Side-chain edits in a minibinder against a HotDog ACOT-type protein

The target was a HotDog ACOT-type domain-containing protein from Alphaproteobacteria.

Target sequence: MTQPPSITTSELILPDQANHYGTLFGGHALRLLASAAFAAAYATTGGAVVMAAVERVDFASPVPVGSLLGLAAHVLEIRHSSMTITVTGTLGAEHVLTARFVMVAVDAEGRPRHIPSPSKKEA

Starting binder sequence: SNYGLSSEEFVADAIFNVQAIMDANFPSHEAFLANLRSTFKWIKPNGSKEAVRTFRDIMVKEFTRLGRKDVLAVVDEVF

The predicted pose of the binder on its target:
Amino acid sequence: MTQPPSITTSELILPDQANHYGTLFGGHALRLLASAAFAAAYATTGGAVVMAAVERVDFASPVPVGSLLGLAAHVLEIRHSSMTITVTGTLGAEHVLTARFVMVAVDAEGRPRHIPSPSKKEA
Amino acid sequence: SNYGLSSEEFVADAIFNVQAIMDANFPSHEAFLANLRSTFKWIKPNGSKEAVRTFRDIMVKEFTRLGRKDVLAVVDEVF
């Protein structure tokens, strides 16, 4: 079996994402982390996912406007229909943001579905 | 029921989910819409009629303002 994918992206922090002191709003930071989690979960399951929980949110350091924020999403655990994803935000080598997300794989009707391992369904 | 959340909390959580999906890097527009559809279908049965109607009305208002007919079609399909 292949390793679960790891998603890495970069985000330039713009003035409209920041407070008057020039640092990224916490709510917008969480939204960026969640968006990376959606991407990683979709890549892992090959289909639609929903966010069931957000855990362990840590805004360890301020993120200034003009920063290039690195976002890395890693799947920690895969269960029957859900997975736990850690997303970290970095400025250079420093971890400045982190959160954990519980993502649920869903079918076209929005119901939880099994996260597949084999290339075709087993009977 | 709203999972024990007030109607306002339920709506706020639903909006946050949509915002994160709108910003996520899906591999195609079809993947984005499919994920949004499945998310709406997951949301609908888990809220009170009032909370779901409030959420729907916000989605219609905001995506009409933004000219997002693609998203509005999904809203109309599910709600």

All structures and binding outcomes described here were computed, and none was measured in an assay.

The first trial, binder edit F26H, was flagged in the predictions as far looser than its parent, the starting design. F26, in a binder loop, had rested against target Y42, and with histidine there the binder could not be placed reliably. A smaller, more polar ring was presumably a poor partner for the tyrosine.

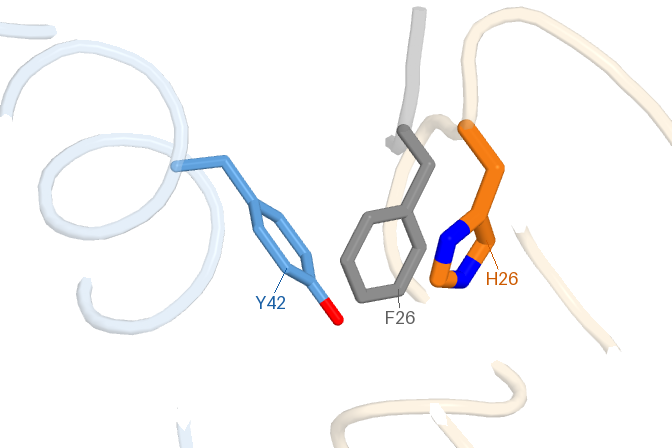
F26H beside target Y42, with the old side chain in gray, the new one in orange and the target in blue. Here and below, any dashes link polar atoms that lie close in one sampled model; a bond that most other predictions lack is treated as absent in the text.

The Q19W+D23W variant was predicted to bind about as well as the parent. In the binder's first helix, Q19 had packed against target R31, and D23 had formed a salt bridge with it. W19 found no lasting partner and W23 only grazed target S35. The contacts did not explain why these losses were tolerated, and the pair was not kept.

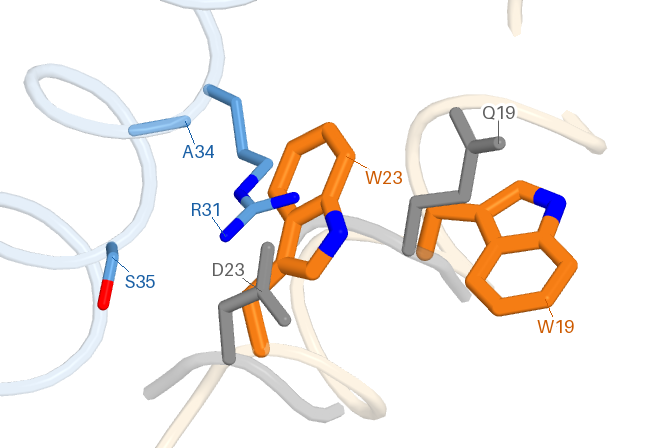
Q19W+D23W with target R31, A34 and S35.

Next came F16M, which neither raised nor lowered the modelled affinity. On the first helix, binder F16 had covered target L30, R31, A34 and M51. Methionine retained L30 and M51, suggesting that a flexible hydrophobic chain could stand in for the ring. The parent stayed unchanged.

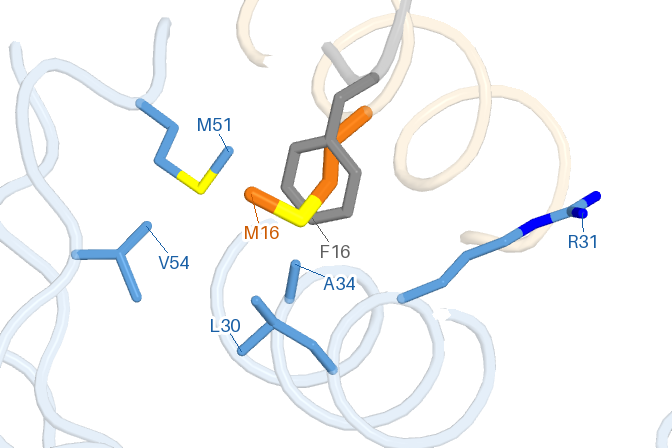
F16M with target L30, R31, A34, M51 and V54.

F26V came out far looser than the parent in the predictions. As with histidine, the contact with target Y42 gave way to an uncertain binding arrangement. Since valine is nonpolar but short, hydrophobicity alone seemed insufficient in this binder loop.

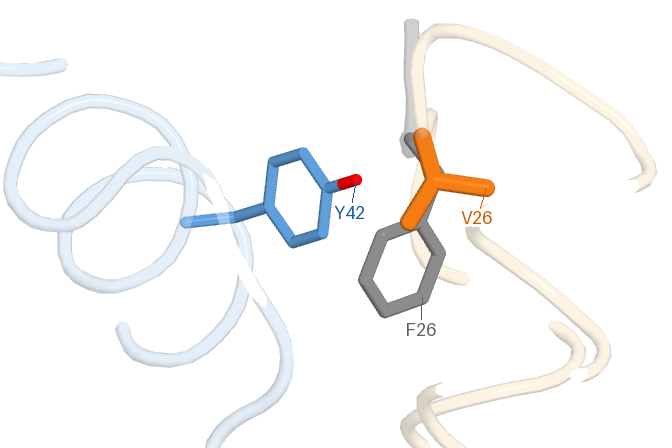
F26V beside target Y42.

The D23L variant was expected to bind worse than the parent. Leucine could not form the aspartate's salt bridge with target R31, and no dependable pose emerged. Lost charge could not be the whole explanation, however, because tryptophan had been tolerated here alongside Q19W.

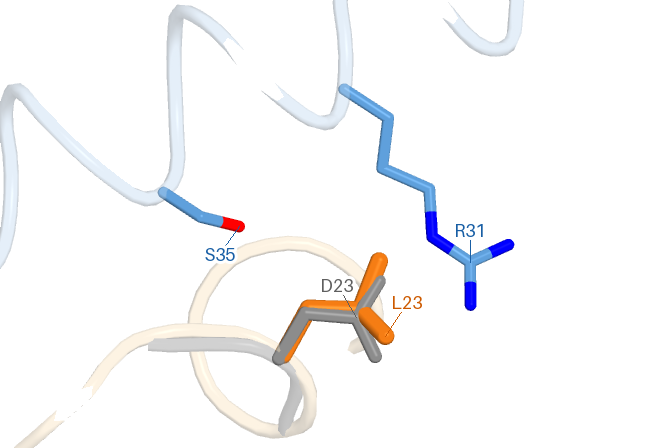
D23L laid onto the parent's pose, with target R31 and S35.

With I21Y+F26W, computed affinity fell sharply. Binder I21, on the first helix, had lain against target F38, and binder F26 against target Y42, whereas the variant had no convincing placement. Larger rings may have crowded this aromatic patch, although the effects of the two edits could not be separated.

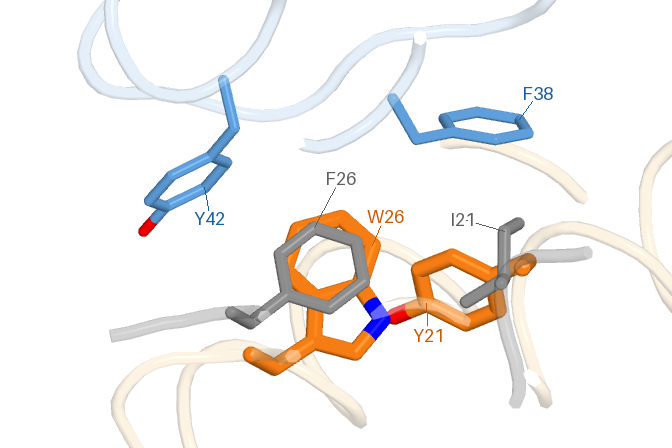
I21Y+F26W with target F38 and Y42.

The predictions marked D13V+K41R as far tighter than the parent. On the first helix, binder D13 had lacked a steady partner, while valine lightly touched target M51. On the second, R41 preserved the lysine's packing and salt bridge with target E109 and added a hydrogen bond to the backbone of target A108. Binder A24 and F26 also gained contact with target F38, though some packing on target R31, A34 and S35 was lost. Removing a charge near methionine, adding the hydrogen bond, or both could have helped. This variant became the parent.

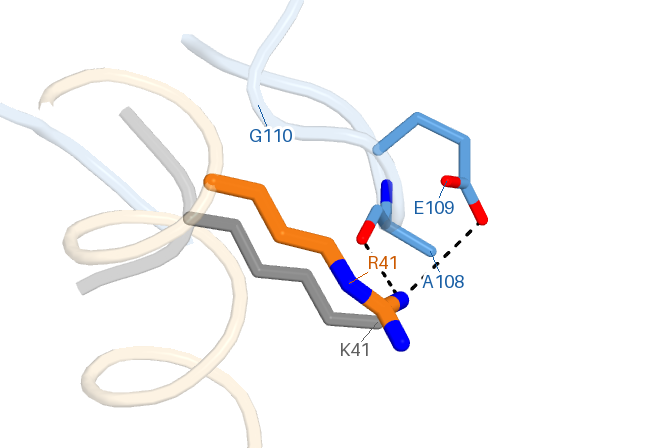
K41R with target A108, E109 and G110.

The N17Y+N35Y variant bound far worse in the modelling and had no trustworthy pose. Binder N17 and N35, one on each helix, had hydrogen-bonded to the backbone of target strand residues M51 and V49, respectively. Compact amides suit an exposed backbone, and one or both tyrosines probably lacked room there.

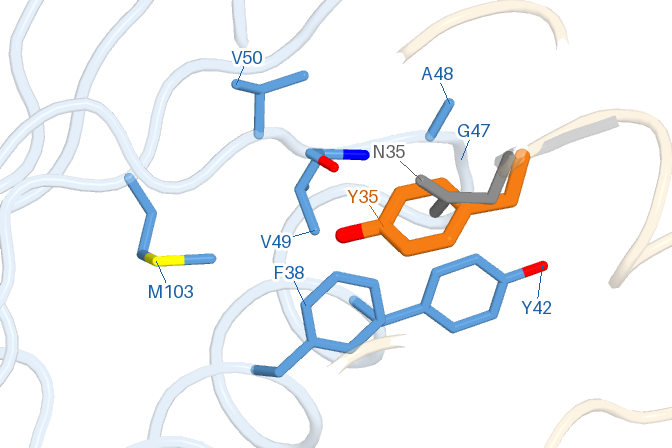
N35Y laid onto the parent's pose, with target residues including F38, A48, V49 and V50.

The following trial, S38A+P45R, raised predicted affinity. Both edits lay in the binder's second helix. Alanine gave up the serine's hydrogen bond to the backbone of target D107 and made only glancing contacts. Where proline had made no steady contact, R45 hydrogen-bonded to the backbone of target E109 and packed against target R111 despite their like charges. The longer reach into this target loop may have helped, as may the greater helix preference of both new residues. Both edits were carried forward.

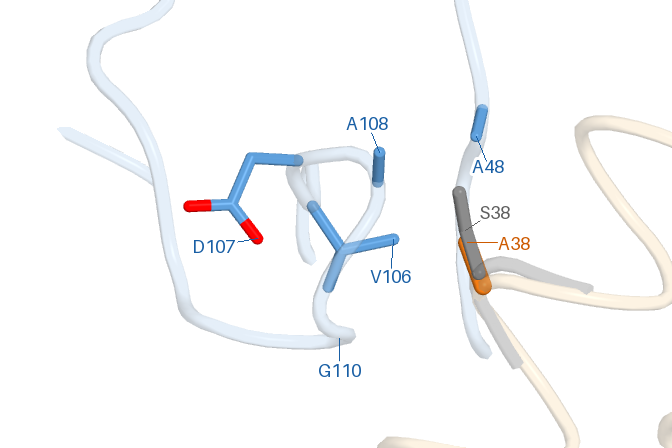
S38A with target A48, V106, D107, A108 and G110.

A31L was flagged by the calculations as looser than the parent. At this second-helix position, leucine merely brushed target Y42, as alanine had. Some packing was gained elsewhere, but binder P27 left Y42 and binder N35 lost its hydrogen bond to target V49. The extra bulk may have shifted its neighbours, and the edit was dropped.

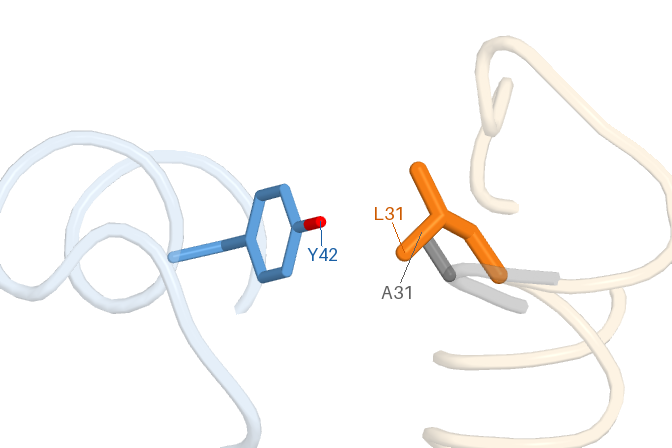
A31L beside target Y42.

The N35Q+R41L variant was predicted to bind better, and it became the parent. Binder Q35 kept the contact with target A48 and the bond to the V49 backbone, and also reached target F38. L41 still packed against target E109 but gave up the arginine's polar contacts, while binder R37 took over hydrogen bonding to the backbone of target A108. The gain could not be assigned to either edit from this trial alone.

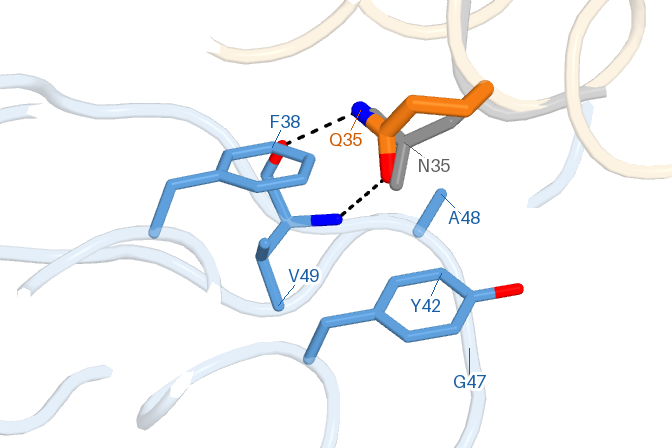
N35Q with target F38, Y42, G47, A48 and V49.

Q35L, tried next, lowered the modelled affinity. Leucine retained target A48 but lost both the packing on target F38 and the bond to V49. Binder I21 and A24 also came away from F38, and binder D23 lost a hydrogen bond to target S35. These losses apparently outweighed new packing on target M51 and A108, and glutamine stayed.

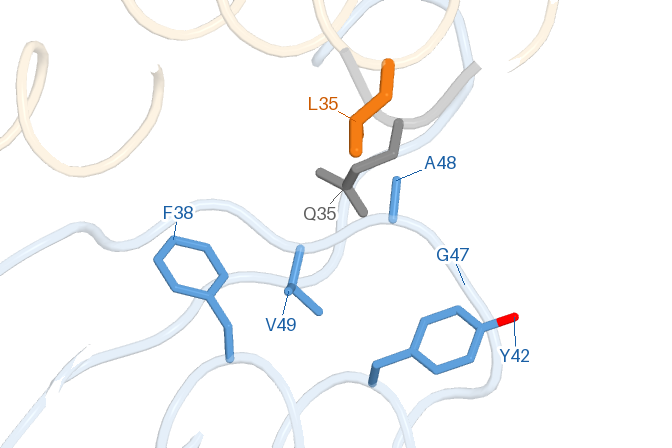
Q35L with target F38, Y42, G47, A48 and V49.

F16L registered as tighter than the parent in the predictions. In this parent, binder F16 had contacted target L30 and R31, whereas leucine lay against L30, A34 and M51. The smaller, branched side chain seemed to fit better among these nonpolar residues of the target's helix and strand. The edit was kept, although binder Y3 lost contact with target V102.

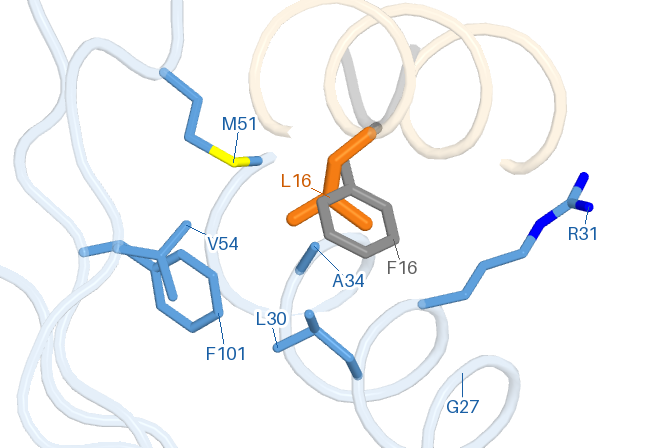
F16L with target residues including L30, R31, A34 and M51.

The M22E+Q35V variant was computed to bind about as well as the parent and was not adopted. Binder position 22, on the first helix, only skimmed target R31 with either side chain. Like leucine before it, V35 kept target A48 and lost F38 and the V49 bond, but this time binder I21 and A24 stayed on F38. The bond therefore seemed dispensable in this setting, perhaps because the surrounding packing survived, although compensation by M22E remained possible.

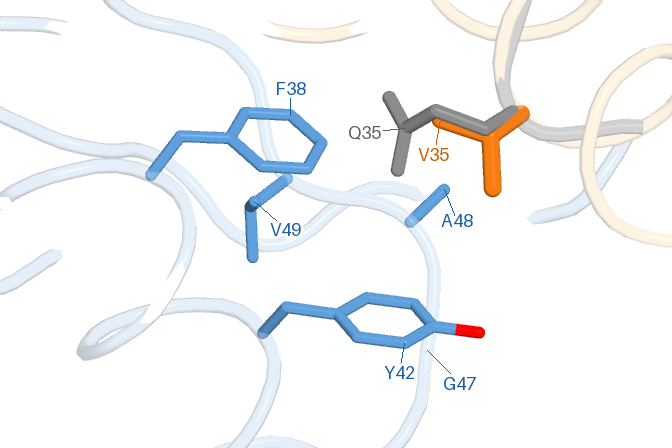
Q35V with target F38, Y42, G47, A48 and V49.

With Q19K+L41R, predicted affinity neither rose nor fell, and the parent was retained. Binder K19 packed against target R31 as glutamine had. R41 regained its hydrogen bond to target A108 and salt bridge with E109, but binder R37 lost those same interactions. The two arginines appeared to compete for one set of partners.

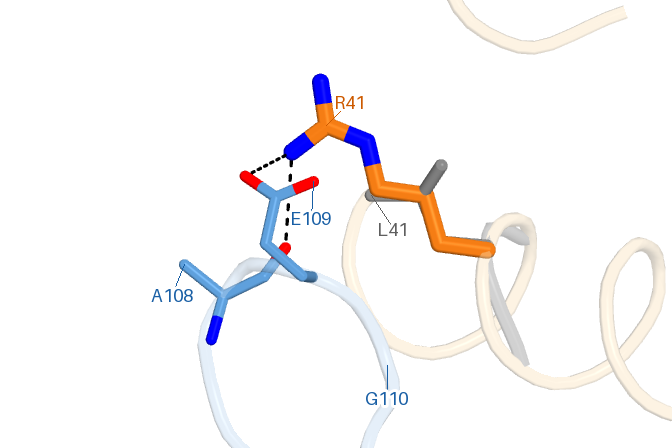
L41R with target A108, E109 and G110.

The predictions could not distinguish L5F+A20S from the parent. Binder loop residue L5 had only brushed target A52, and phenylalanine made no steady contact. On the first helix, S20 sat against target F38 just as alanine had, suggesting that either small side chain could serve. Neither edit was kept.

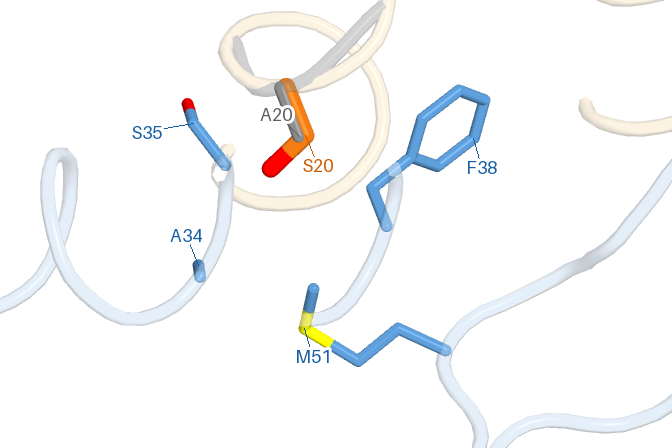
A20S with target A34, S35, F38 and M51.

The L16F+M22S variant was predicted to bind far worse. Restoring binder F16 kept target L30 and M51 but lost A34, while S22 gave up a faint contact with target R31. Binder V13, D23 and A24 also lost their respective contacts with target M51, S35 and F38. This agreed with the earlier preference for leucine, though M22S, which introduced a poorer helix former, may have added to the drop.

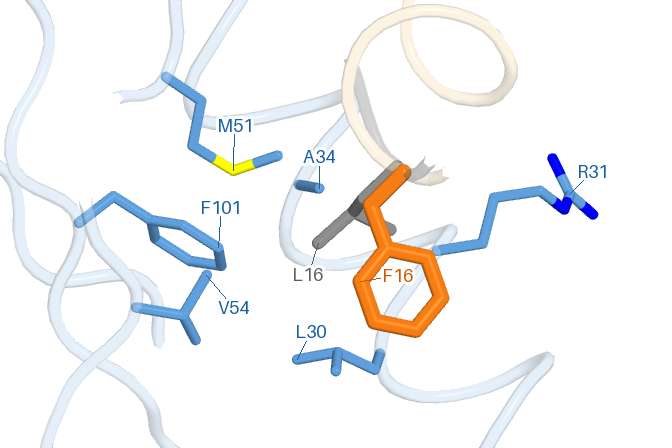
L16F with target residues including L30, R31, A34 and M51.

The best design overall was thus the parent established by F16L. It carried D13V+F16L+N35Q+S38A+K41L+P45R, had a confidently modelled interface, and was predicted to bind far better than the starting design.

Final binder sequence: SNYGLSSEEFVAVAILNVQAIMDANFPSHEAFLAQLRATFLWIKRNGSKEAVRTFRDIMVKEFTRLGRKDVLAVVDEVF

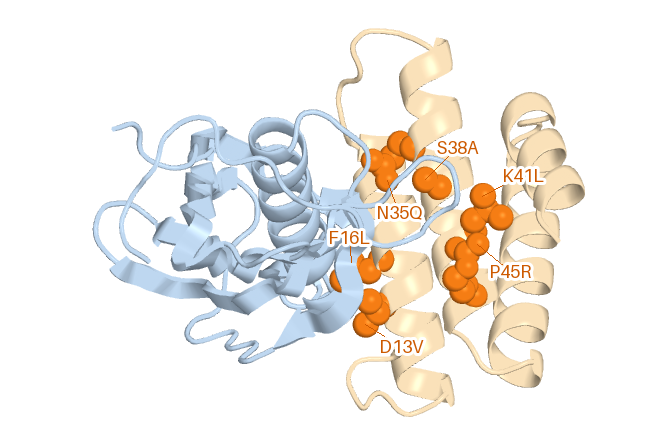
The whole final complex, with the target in pale blue, the binder in pale orange and the side chains that differ from the start as orange spheres.

Taken together, the predictions favored nonpolar cover for two target patches. Around target L30, A34 and M51, they preferred leucine to phenylalanine at binder position 16, with V13 alongside. Around target F38 and Y42, they favored a small side chain at binder position 20, together with I21, A24 and F26. Polar contacts bordered this packing: binder D23 paired with target R31 and S35, and the amides of binder N17 and Q35 bonded to the target's strand backbone. Binder W42 lay against target V50, V104, V106 and P112, while binder R37, L41 and R45 engaged the target loop from A108 to R111.

The predictions disfavored histidine or valine at binder position 26, leucine at 23, 31 or 35, and the bulky pairs N17Y+N35Y and I21Y+F26W. They gave no sign that an arginine at 41 would help once binder R37 already held the same target partners.